# Mutating an antibody Fv against a Catonella DUF3791 protein

A site built from both helices and loops poses a mixed chemical problem. A binder has to cover hydrophobic side chains while compensating the neighboring charges and backbone groups for the water they lose. The target here is a DUF3791 domain-containing protein from Catonella, and the binder is an antibody Fv.

Target sequence: MNAHPILLQKKYARIVVSYAKERNKTVEEALDYFYHSIVYTLMSKGISDMHCMSDAYLVEELILRENEPNRIPRKDE

Starting Fv: VH: QVQLVQSGAEVKKPGSSVKVSCKASGYTFTDHEIHWVRQAPGQGLEWIGYISPAYGSAEYNQNFKDKATITADESTNTAYMELSSLRSEDTAFYFCARLRTDDDYWGQGTTVTVSS VL: DIQLTQSPSSLSASVGDRVTMSCKSSQSLYDSDLRQNLLAWYQQKPGKAPKLLIYWASSLQSGVPSRFSGSGSGTDFTLTISSLQPEDIATYYCHQFSSGYTFGGGTKLEIK

All structures are predictions, and every effect on binding is estimated from them rather than measured. Binder residues are marked HC (heavy chain) or LC (light chain) and numbered sequentially along each chain. Each variant is compared with the parent sequence, meaning the best design up to that point.

## LC D33->P and LC R35->S

Both positions lie in CDR-L1, where LC D33 grazes target T41 and K45 and LC R35 just reaches target N70. The pair is predicted to impair binding severely.

No reliable pose emerges. Proline may distort the loop, but its effect cannot be separated from the loss of arginine.

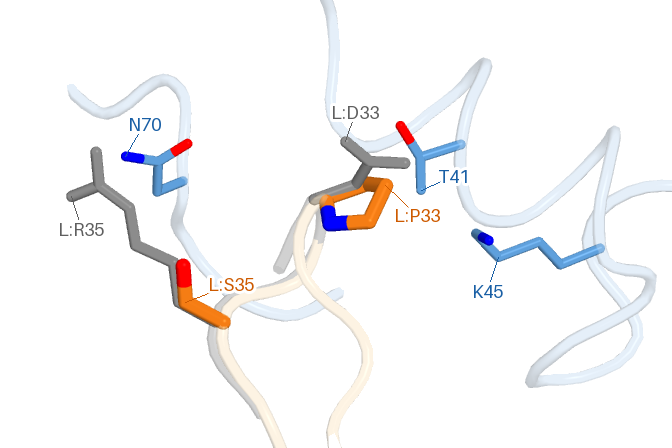
LC D33->P and LC R35->S are overlaid on the parent pose near target T41, K45 and N70, with old side chains gray, new ones orange and target residues blue. These views use one predicted model apiece and draw its polar contacts as dashes; some don't hold up in repeat predictions, and the text doesn't count them.

## HC D31->M

HC D31, in CDR-H1, rests against target M53. With methionine here, the variant underperforms badly in silico.

Pairing two methionines sounds reasonable, but the model cannot place this Fv with confidence. The position may be exposed enough to prefer a polar group.

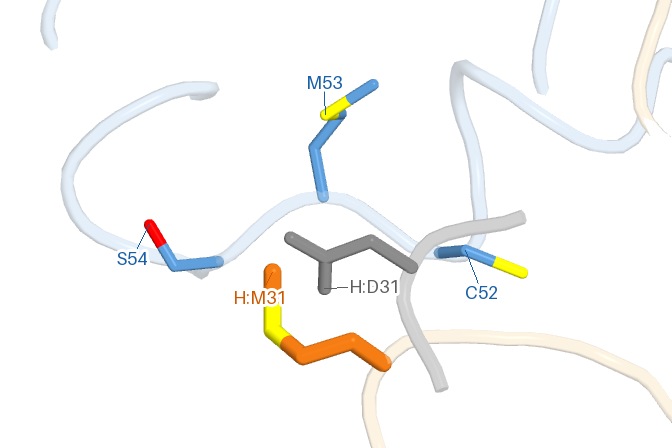
HC D31->M is shown with target C52, M53 and S54.

## LC D31->E

In CDR-L1, LC D31 packs against target K45 and forms a salt bridge with it. The glutamate variant is a far poorer predicted binder.

Its binding geometry is uncertain. Since the charge is conserved, the extra methylene may put the carboxylate out of position.

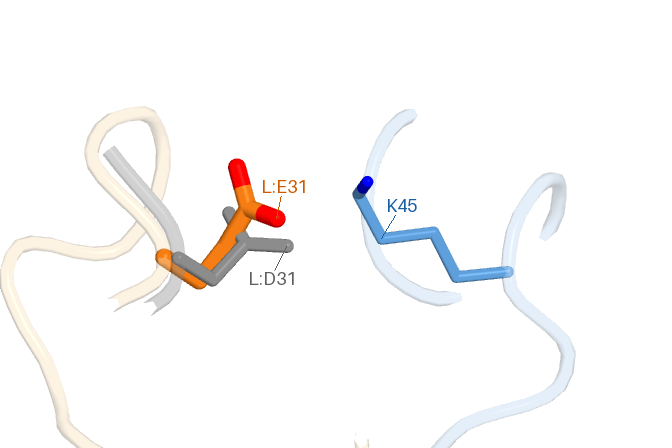
LC D31->E is overlaid on the parent pose beside target K45.

## LC D31->Q

Glutamine replaces the same partner of target K45 with a longer, neutral amide. It comes out far behind in the prediction.

Again there is no dependable pose. Taken with glutamate, this suggests that aspartate's short reach matters, probably along with its charge.

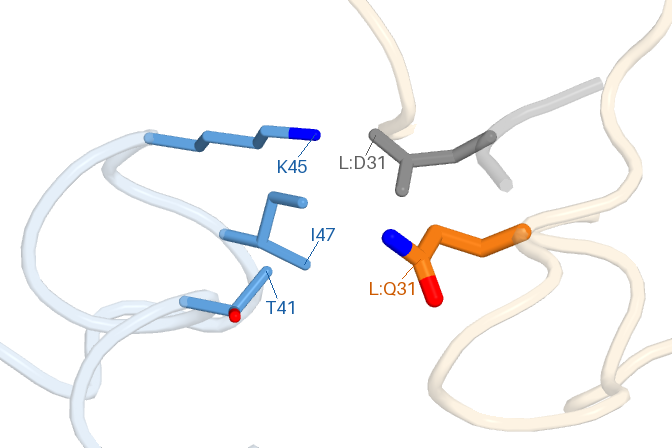
LC D31->Q appears with target T41, K45 and I47.

## HC S52->Y

HC S52 in CDR-H2 makes glancing contact with target N2, H51 and C52. Tyrosine leaves the Fv much less likely to bind, by the model.

The complex is too uncertain to read, though a ring may simply not fit where serine does.

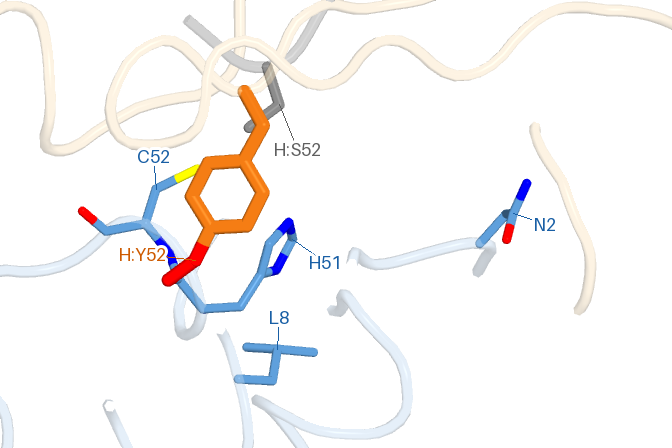
HC S52->Y is drawn among target N2, L8, H51 and C52.

## HC T101->I

HC T101, in CDR-H3, hydrogen-bonds to target S48. Isoleucine is predicted to impair binding sharply.

No convincing pose results. Isoleucine keeps the beta branch but removes the hydroxyl and adds bulk, and this variant alone cannot distinguish those effects.

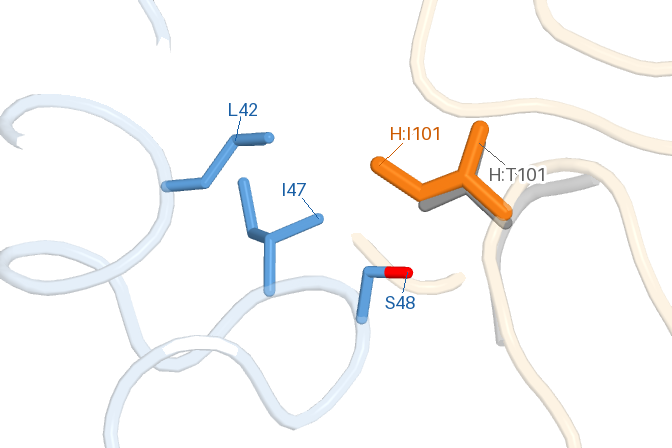
HC T101->I is shown near target L42, I47 and S48.

## HC E33->S and HC R100->P

HC E33 in CDR-H1 lies against target D49 and H51 and hydrogen-bonds with both, despite sharing the aspartate's charge. HC R100 in CDR-H3 bonds to the backbone of target S48 and R74. The double mutation underperforms heavily in silico.

The model finds no trustworthy arrangement. Any relief of charge repulsion may be outweighed by lost hydrogen bonds or a constrained loop.

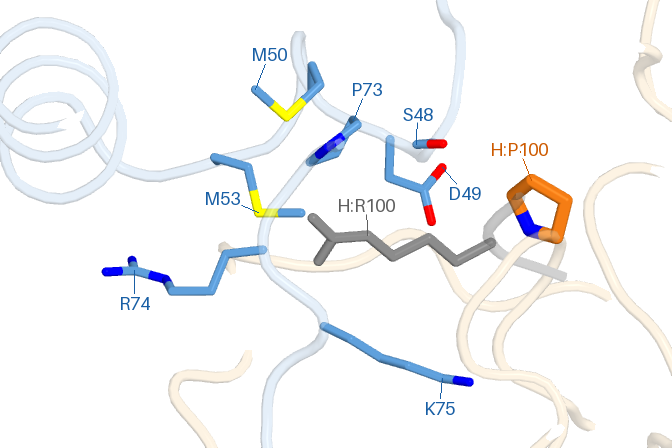
HC R100->P is shown with target residues including S48, D49 and R74.

## HC Y55->L

HC Y55 in CDR-H2 covers target A3, L7, H51 and C52 and hydrogen-bonds to the histidine's backbone. Leucine makes a much poorer predicted binder.

Its placement is unresolved. Leucine is hydrophobic, but it lacks the flat ring and hydroxyl that probably suit this partly polar patch.

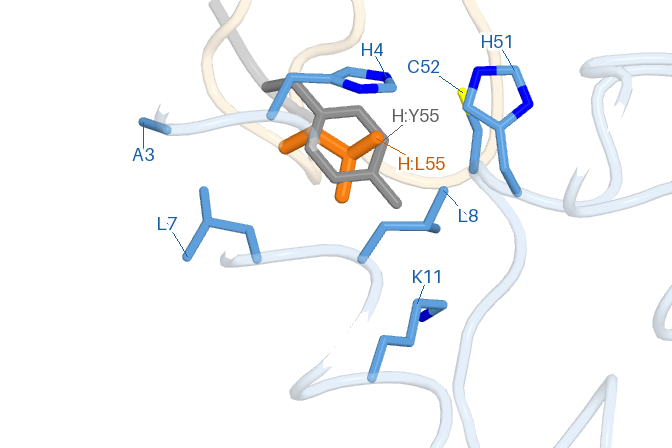
HC Y55->L appears with target residues including A3, L7, H51 and C52.

## HC S52->L and LC Y101->F

HC S52 lightly contacts target N2, H51 and C52, while LC Y101 in CDR-L3 brushes target G46. Together the mutations fall far behind in the prediction.

There is no firm pose to inspect. Crowding at HC 52 would fit the tyrosine result too, although the lost LC hydroxyl could contribute.

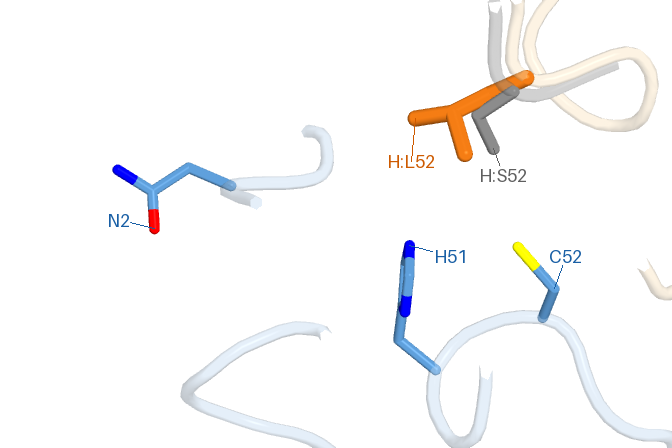
HC S52->L is drawn beside target N2, H51 and C52.

## HC D103->K

This mutation reverses the charge of a CDR-H3 residue that skims target K75. By the model, the variant is far less likely to bind.

Repulsion between the lysines is plausible, but no reliable structure is available to support it.

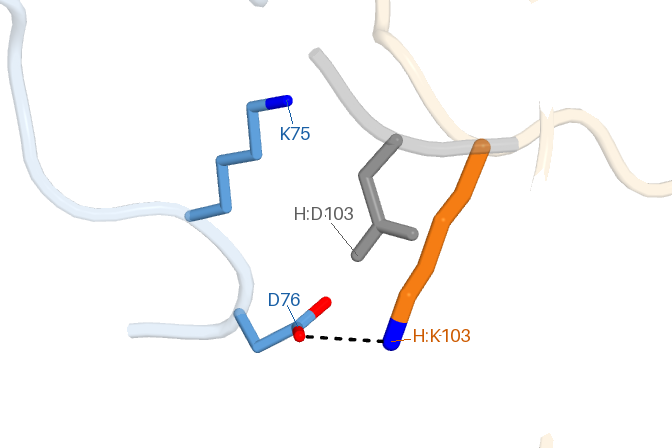
HC D103->K is shown with target K75 and D76.

## HC T101->Q

Glutamine puts a longer polar side chain in place of the threonine bonded to target S48. The variant underperforms in silico, though less severely than isoleucine, and the starting Fv remains the parent sequence.

The pose is uncertain. Hydrogen-bonding ability alone seems insufficient, so size may matter here.

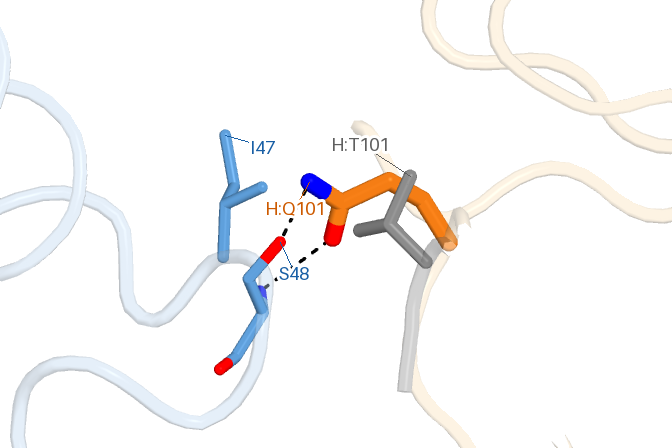
HC T101->Q appears beside target I47 and S48.

## HC T101->V and LC Q61->D

Valine keeps the shape of HC T101 without a hydroxyl to offer target S48. LC Q61, in CDR-L2, only grazes target K75. This pair is predicted to improve binding, and both mutations enter the parent sequence.

HC V101 lightly touches target I47 and S48, while LC D61 forms a salt bridge with target K75. That lysine also gains hydrogen bonds with LC S62 and, through its backbone, HC D102. HC R100 loses its bond to the target R74 backbone.

The new charge pair may drive the gain, with valine tolerated because it is smaller than isoleucine or glutamine. Neither mutation is tested alone, however.

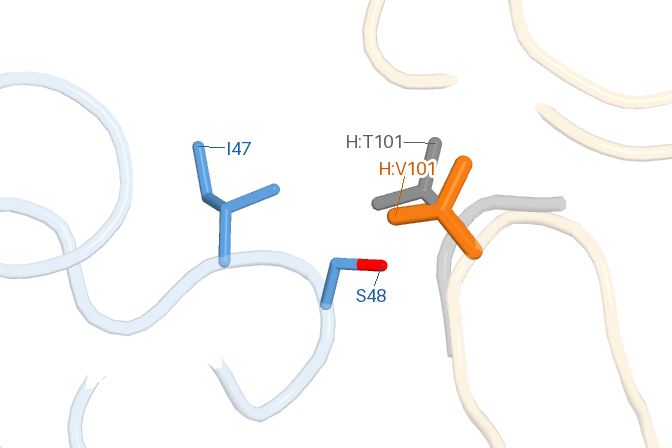
HC T101->V is shown next to target I47 and S48.

## HC D102->E

In the new parent sequence, HC D102 of CDR-H3 leans on target K75 and makes backbone-mediated hydrogen bonds with it. Glutamate outperforms it by a wide margin in silico and is carried forward.

HC E102 hydrogen-bonds to target S48 and packs against target P73 and R74. Framework residue LC Y55 now contacts target R74 and bonds to the K75 backbone, and LC W56 bonds to the backbone of target P73. Some packing on target K45 is lost, as is the LC S62 hydrogen bond.

The added reach probably lets glutamate span separate target loops and settle the C-terminal one against the LC.

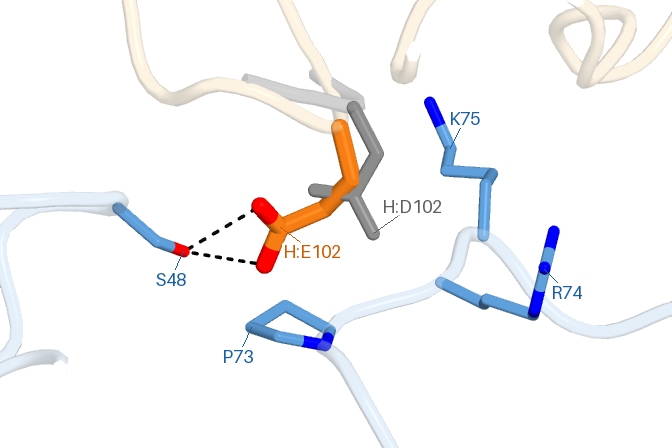
HC D102->E is drawn with target S48, P73, R74 and K75.

## LC Q36->E and LC D61->E

LC Q36 in CDR-L1 sits against target I72, and LC D61 pairs with target K75. The variant comes out behind in the prediction and is dropped.

LC E36 keeps the I72 contact and adds a salt bridge to target R74, while LC E61 retains the bridge to K75. HC E102 loses its packing on target P73, but the contacts do not clearly explain the decline.

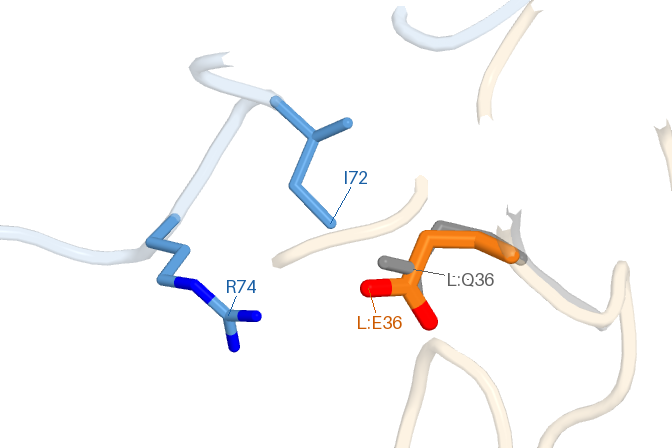
LC Q36->E appears with target I72 and R74.

## HC D31->N and HC R100->P

HC D31 contacts target M53, while HC R100 now hydrogen-bonds to target Y57 and to both the side chain and backbone of target S48. Mutating them gives a far poorer predicted binder, so the parent sequence stands.

HC N31 still meets M53, but HC P100 has no consistent target contact, and its neighbors HC V101 and E102 lose packing. Proline is the likelier cause, as both variants containing it fare badly, although neither isolates it.

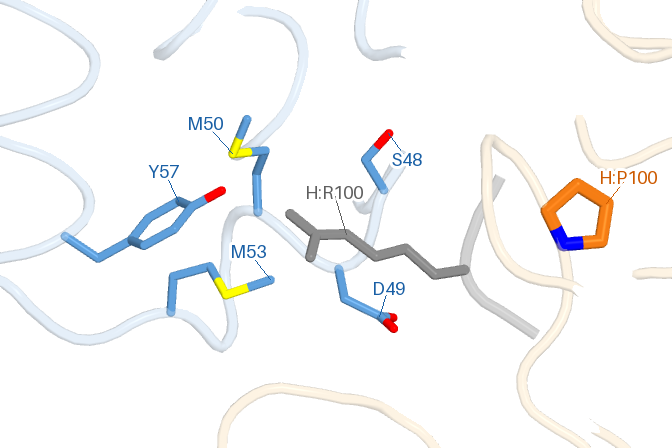
HC R100->P is shown among target S48, D49, M50, M53 and Y57.

## LC W56->I

LC W56 in CDR-L2 lies against target I72 and P73 and hydrogen-bonds to the proline's backbone. Isoleucine is predicted to impair binding greatly and is not kept.

LC I56 makes no lasting contact, and the pose shifts. LC Q36, L38 and Y55 lose their packing on target I72, I47 and R74, respectively. The broad indole and its NH donor apparently hold this region in register.

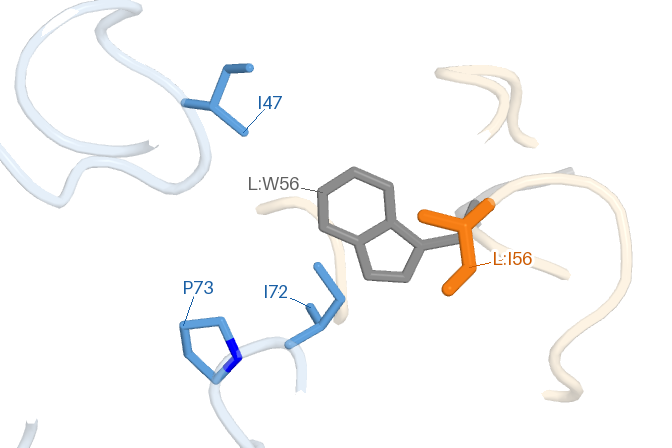
LC W56->I is drawn near target I47, I72 and P73.

## What the predictions favor for this target

The best design overall combines HC T101->V, HC D102->E and LC Q61->D. It is a far better predicted binder than the starting Fv, with a confidently modelled interface.

Final Fv: VH: QVQLVQSGAEVKKPGSSVKVSCKASGYTFTDHEIHWVRQAPGQGLEWIGYISPAYGSAEYNQNFKDKATITADESTNTAYMELSSLRSEDTAFYFCARLRVEDDYWGQGTTVTVSS VL: DIQLTQSPSSLSASVGDRVTMSCKSSQSLYDSDLRQNLLAWYQQKPGKAPKLLIYWASSLDSGVPSRFSGSGSGTDFTLTISSLQPEDIATYYCHQFSSGYTFGGGTKLEIK

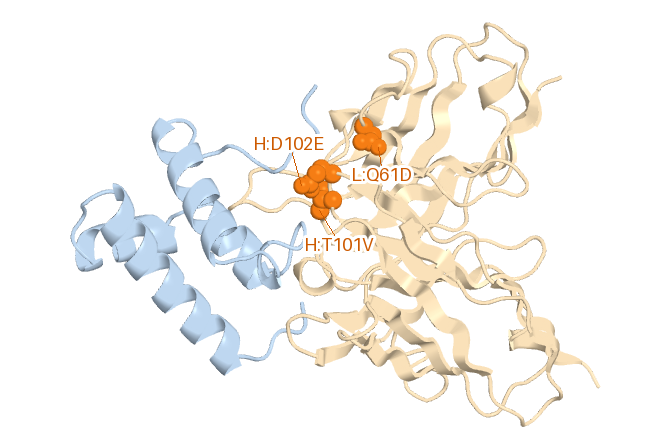
The final complex is shown with the target pale blue, the binder pale orange and the mutated side chains as orange spheres.

The predictions favor acidic side chains of particular lengths: aspartate at LC 31 for target K45, aspartate at LC 61 and HC 103 near target K75, and glutamate at HC 102 to reach from target S48 to P73 and R74. They also favor aromatics that both pack and bond to target backbone, namely HC Y55 at target H51 and LC W56 at target P73.

In the modelled center, HC H32, E33 and R100 supply polar contacts to target S48, D49 and H51. LC L34 and L38 provide hydrophobic cover for target I38, L42 and I47.

The model argues against added bulk at HC 52 or HC 101, methionine at HC 31, lysine at HC 103, and probably proline in the contacting loops. An extra salt bridge is no guarantee of better predicted binding, because this site appears to depend as much on where a charge sits as on its sign.